# Mutations in a minibinder against a Pseudoalteromonas diguanylate cyclase

An arginine on a β-strand is the most distinctive residue of this site on the target, a diguanylate cyclase from an unclassified Pseudoalteromonas. Its backbone offers hydrogen bonds to a partner strand, while its long side chain borders a hydrophobic patch. The binder is a 69-residue minibinder. All structures and binding effects described here are computational predictions, with no experimental measurement behind them.

Target sequence: MLMLDVDHFKSVNDRAGHAIGDKVLIAIASTLNNCVRETDSVCRLGGEEFAVILPNIDKDGAEVTAEKIRTAIERTDIPEYTDIYGQVTTSIGIAKAEENETIDTVLTNADKALYLAKESGRNKSVLFIPQDS

Starting binder sequence: GLVRRRFLLILPKGSEYTDDDVRDAALFFPTAAGVENLEEVADQNSPPKAKIRETDNYVIFEFTLLVEE

In the starting model, the binder's first strand pairs with target V42 and R44, its first helix lies against the surface around target I26 and A29, and a loop and the third strand meet target I103, D104 and L107. Each trial mutates the baseline, the best binder so far, and mutations are carried forward only when they improve on it.

## Trial 1: D56->K

The D56->K variant is predicted to match the baseline. In the binder's loop, D56 makes a backbone hydrogen bond to target D104 but also places a negative charge beside it. Lysine removes both and only grazes D104, so gain and loss may cancel.

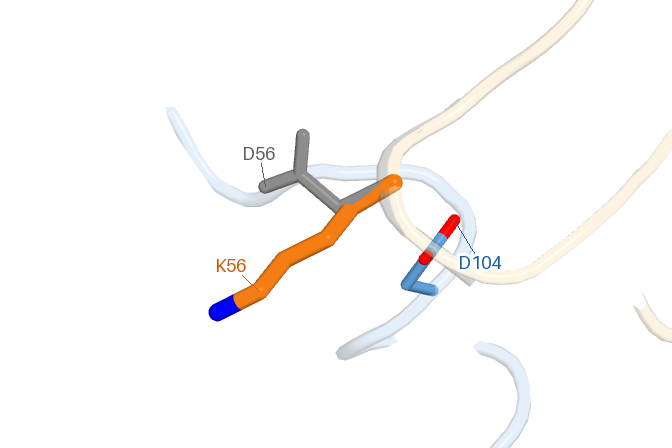
D56->K beside target D104, with the old side chain in gray, the new one in orange and the target residue in blue. The close-ups each come from a single predicted structure, whose polar contacts are dashed; the text follows the consensus of the predictions, so the two can differ.

## Trial 2: L38->A

Of the baseline and the L38->A variant, the better predicted binder is the variant. Neither side chain at this position in the second helix keeps contact with the target, and binder R6 loses a hydrogen bond to the backbone of target T39. The contacts do not explain the gain. A38 is carried forward.

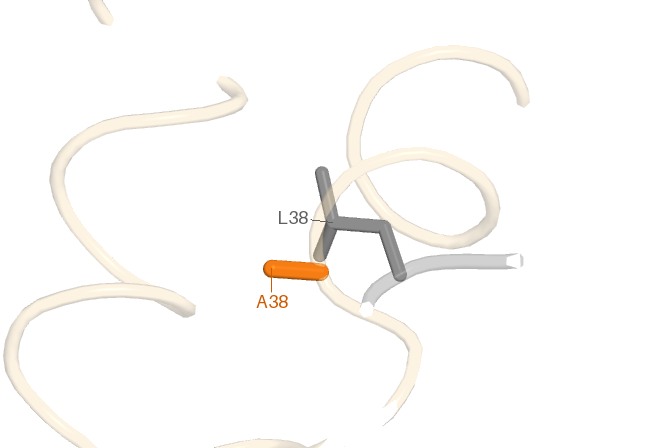
L38->A, with no target residue near enough to be drawn.

## Trial 3: D56->K

Set against the baseline that now contains A38, D56->K is expected to bind about the same. Lysine again replaces a like charge near target D104 without forming a salt bridge, which suggests that the repulsion costs little.

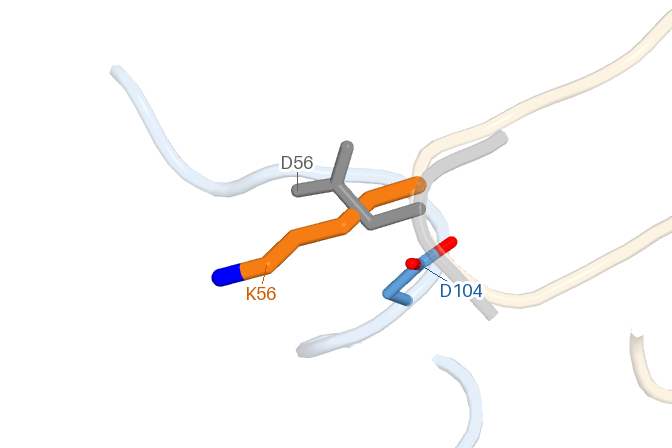
D56->K and target D104.

## Trial 4: R5->E, F7->P and F28->I

The set R5->E, F7->P and F28->I is predicted to underperform the baseline by a wide margin. In the baseline's first strand, R5 hydrogen-bonds to target N33 and F7 rests on N33 and V42. From the first helix, F28 nestles among target L25, I26, A29, R44 and F50. The variant cannot be placed reliably on the target. Proline may distort the strand, glutamate reverses a charge and isoleucine fills less space, but their effects cannot be separated.

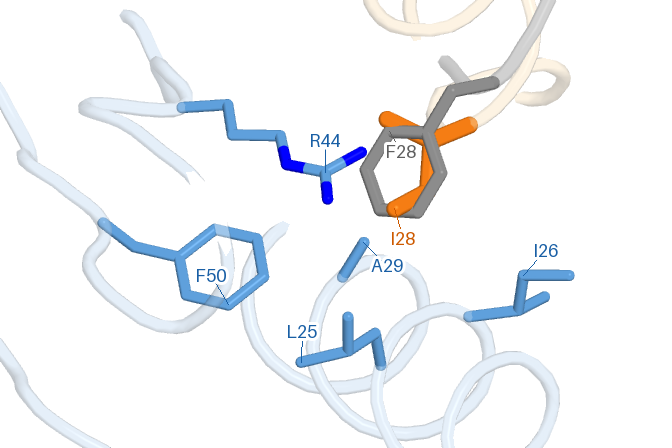
F28->I among target L25, I26, A29, R44 and F50.

## Trial 5: L9->W

Between the baseline and the L9->W variant, neither is predicted to bind better. In the first strand, leucine only brushes target R44, whereas tryptophan lies against it and hydrogen-bonds to the backbone of G46. Binder I10 gains a backbone bond to target G46 and binder F29 reaches target V42, but binder T31 leaves target I26. The added contacts bring no net advantage.

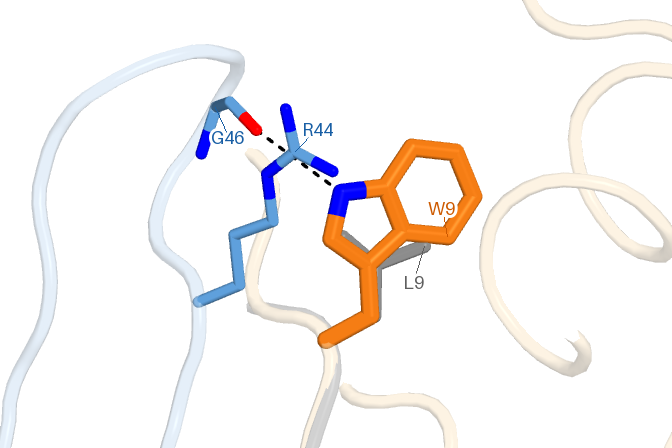
L9->W with target R44 and G46.

## Trial 6: R4->Q

The R4->Q variant and the baseline have about the same computed binding strength. Binder R4, in the first strand, skims target E38, and glutamine makes no lasting contact. Although binder F29 gains contact with target V42, position 4 appears peripheral.

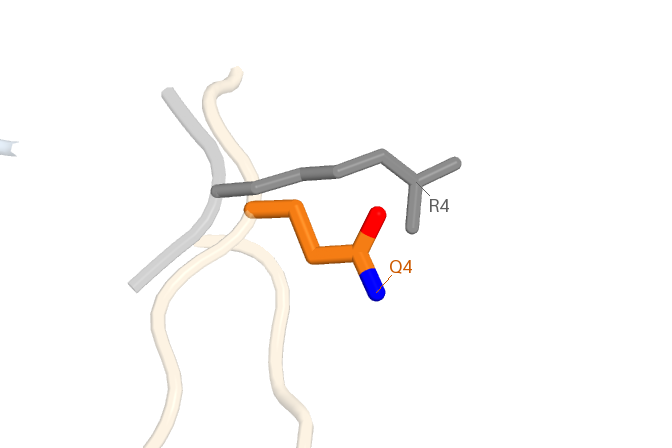
R4->Q, with no target residue within drawing range.

## Trial 7: T31->Y

The T31->Y mutation is predicted to underperform the baseline. Both side chains lean on target I26 from the first helix, so the contacts leave the loss unexplained. The ring may simply be too bulky here.

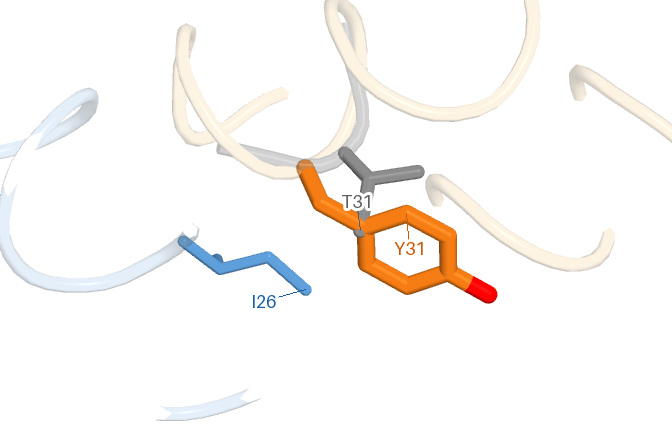
T31->Y next to target I26.

## Trial 8: I10->D, Y58->K and I60->L

Of the baseline and the variant with I10->D, Y58->K and I60->L, the baseline is by far the better predicted binder. Binder I10 covers target C43 and pairs with the backbone of R44. In the third strand, Y58 lies on target D104 and L107, while I60 scarcely reaches I103. No dependable binding geometry emerges for the variant. Placing charges at two packing positions is a plausible cause, though no mutation is isolated.

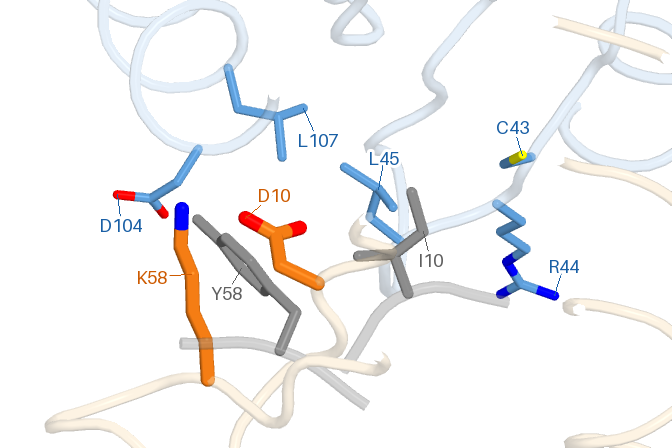
I10->D and Y58->K with target C43, R44, L45, D104 and L107.

## Trial 9: T55->K

Compared with the baseline, the T55->K variant is expected to bind more weakly. The loop threonine touches target I103 and hydrogen-bonds to D104, and lysine keeps only the I103 contact. A positive charge near the aspartate apparently cannot replace a well-placed hydroxyl.

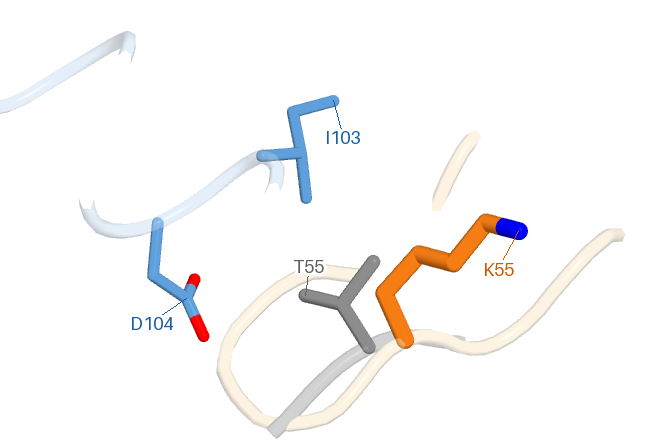
T55->K with target I103 and D104.

## Trial 10: P30->A

The P30->A variant is predicted to outperform the baseline. Neither residue holds a contact with the target, but binder I10 now reaches target L45. Alanine restores the backbone NH that proline lacks and may steady the first helix, which presents F28 and F29. A30 joins A38 in the baseline.

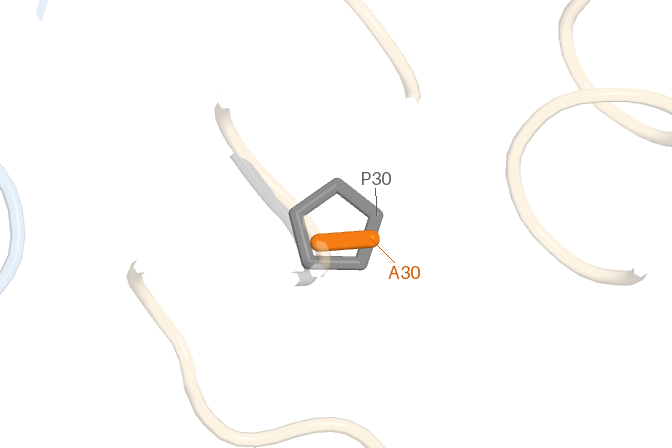
P30->A, with no target residue close enough to appear.

## Trial 11: F29->Y

Between the baseline and the F29->Y variant, the prediction favors the baseline. Binder F29 sits against target C43 and R44. Tyrosine trades that packing for a hydrogen bond to the R44 backbone, while binder F7 gains contact with target N33. The new bond probably does not repay the lost packing and the cost of desolvating a hydroxyl.

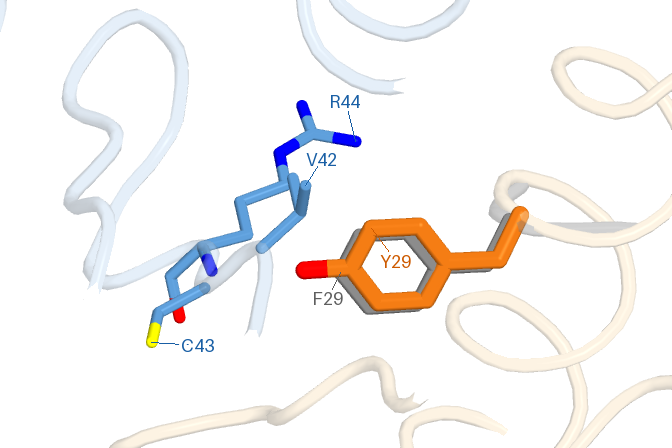
F29->Y with target V42, C43 and R44.

## Trial 12: L9->W

Against the baseline containing A30, L9->W is modelled to bind about equally well. Tryptophan again settles on target R44, this time without the bond to G46, and binder F7 picks up target N33. Covering more of R44 seems insufficient by itself.

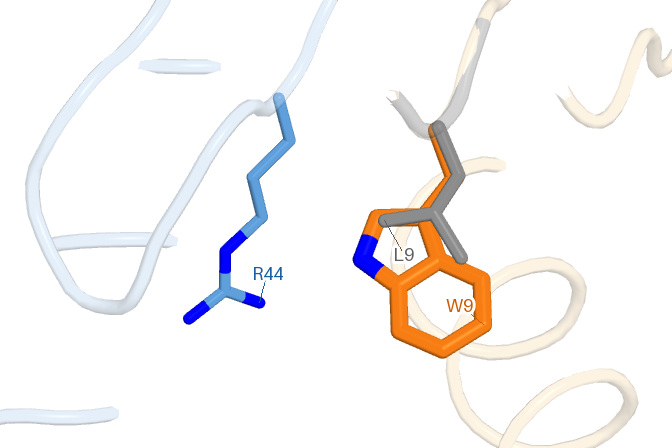
L9->W beside target R44.

## Trial 13: L9->W, D56->K and E68->P

The set L9->W, D56->K and E68->P is predicted to outperform the baseline. Binder W9 rests on target R44, and K56 gives up both the like charge and the backbone bond at target D104. Position 68, in the third strand, has no stable target contact before or after. The first two mutations are neutral singly and E68->P is untested alone, so the gain could come from proline or from the combination. All three are carried forward.

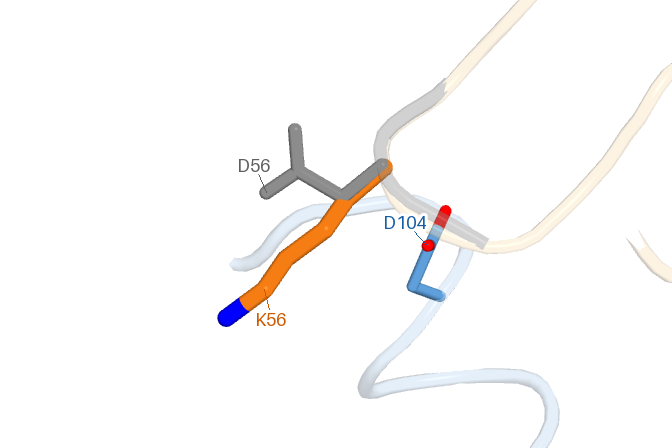
D56->K near target D104.

## Trial 14: R4->T, F28->D and R53->W

Of the baseline and the variant with R4->T, F28->D and R53->W, the baseline is predicted to bind far better. Binder D28 forms a salt bridge with target R44 and still touches I26, but abandons L25, A29 and F50. Binder positions 4 and 53 contact the target marginally at most. The first strand gains bonds to target G46 while losing contacts with V36, R37 and S41. Replacing a ring with a charge in the hydrophobic patch is the likeliest cause, although it is not isolated.

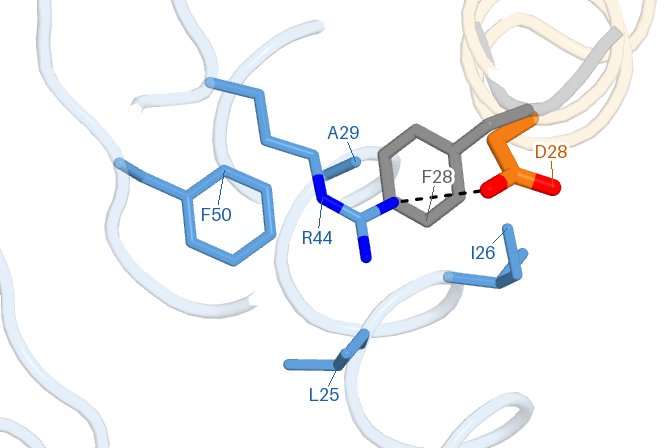
F28->D among target L25, I26, A29, R44 and F50.

## Trial 15: Y58->Q

Relative to the baseline, Y58->Q has weaker predicted binding. Glutamine still meets target L107 but no longer covers D104, and binder N57 loses a hydrogen bond to that aspartate. The ring may both supply surface and position the adjoining loop.

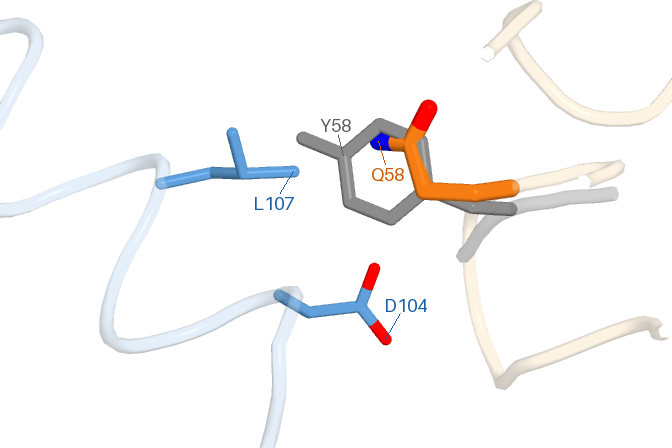
Y58->Q with target D104 and L107.

## Trial 16: F28->Y

The F28->Y variant is computed to fall short of the baseline. Tyrosine retains the neighbours of phenylalanine and adds a hydrogen bond to the backbone of target L25. The hydroxyl may crowd this largely nonpolar pocket or be costly to bury.

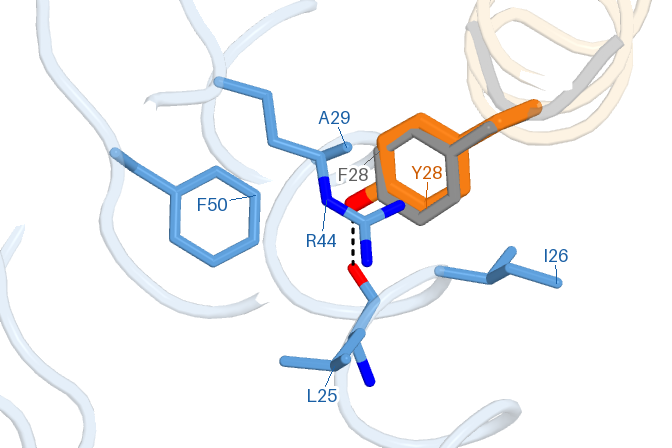
F28->Y among target L25, I26, A29, R44 and F50.

## Trial 17: R4->N, I10->V and A32->F

Between the baseline and the variant with R4->N, I10->V and A32->F, the better predicted binder is the baseline. Binder N4 makes no persistent contact, and V10 loses target C43. Binder A32 touches target A29 and bonds through its backbone to S30, whereas F32 loses that bond and spreads over A29, S30, N33 and V42. Binder R5 shifts from target V36 and R37 toward E38, and binder K56 gains a backbone bond to target D104. The new ring may displace R5, but the shorter valine could also contribute.

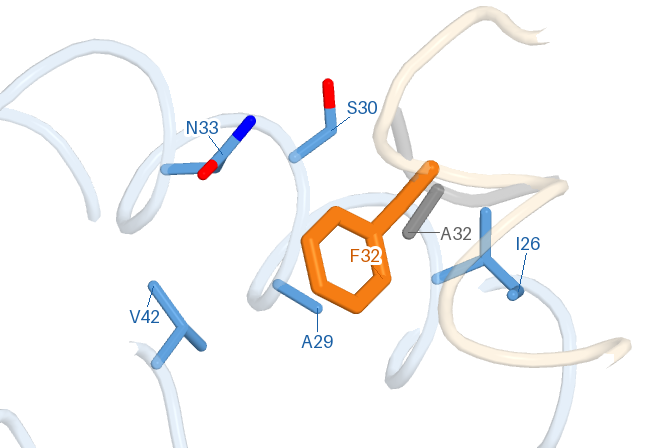
A32->F with target I26, A29, S30, N33 and V42.

## Trial 18: E16->D

The E16->D variant is expected to bind about as tightly as the baseline. This loop position engages the target with neither side chain, and the mutation preserves its charge.

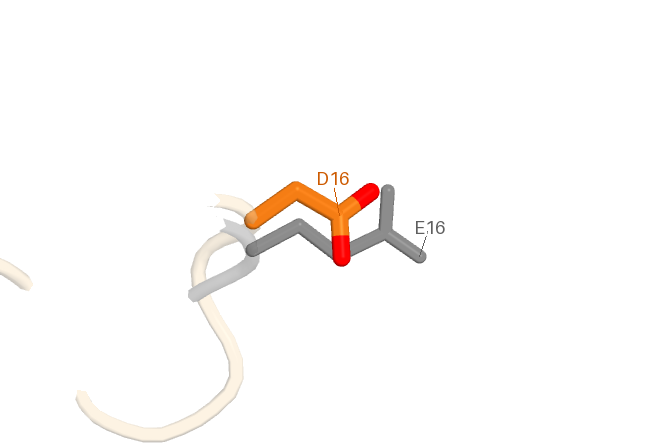
E16->D, with no target residue near enough to show.

## Trial 19: I10->M

The I10->M variant is predicted to match the baseline, which therefore stands. Methionine preserves the packing against target C43 and L45 and the backbone pairing with R44. New contacts from binder A32 to target S30 and from binder K56 to target D104 bring no evident benefit. Either hydrophobic side chain seems to serve.

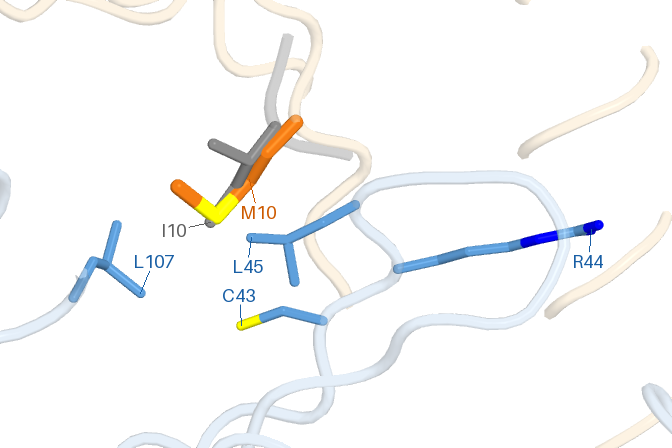
I10->M with target C43, R44, L45 and L107.

## The resulting design and the preferences of the site

The best design is that of trial 13, which carries L9->W, P30->A, L38->A, D56->K and E68->P. It is predicted to bind far better than the start, and its interface is modelled with confidence.

Final binder sequence: GLVRRRFLWILPKGSEYTDDDVRDAALFFATAAGVENAEEVADQNSPPKAKIRETKNYVIFEFTLLVPE

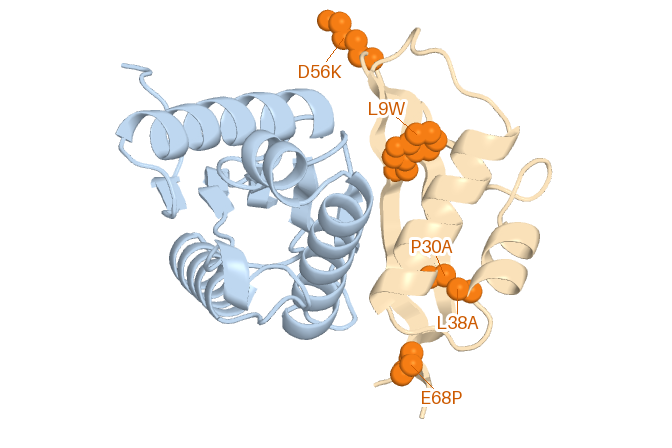
The whole final complex, with the target in pale blue, the binder in pale orange and side chains that differ from the start as orange spheres.

The predictions favor a binder whose first strand pairs with target V42 and R44 through the backbones of R6, L8 and I10, with isoleucine or methionine at position 10 covering target C43 and L45. In the first helix they favor phenylalanine at 28 for the patch formed by target L25, I26, A29 and F50, phenylalanine at 29 against target C43 and R44, and compact residues at 31 and, less certainly, 32. Around target D104, they favor hydrogen bonds from binder T55 and N57, backed by the ring of Y58. Outside the direct contacts, they prefer alanine at 30 and 38, possibly for its effect on the binder's fold.

They disfavor hydroxyls on the two helical phenylalanines, lysine at 55 and glutamine at 58. On the weaker evidence of combined mutations, they also disfavor charges at packing positions and proline within the pairing strand. At this site, an added hydrogen bond or salt bridge is not predicted to make up for lost hydrophobic fit.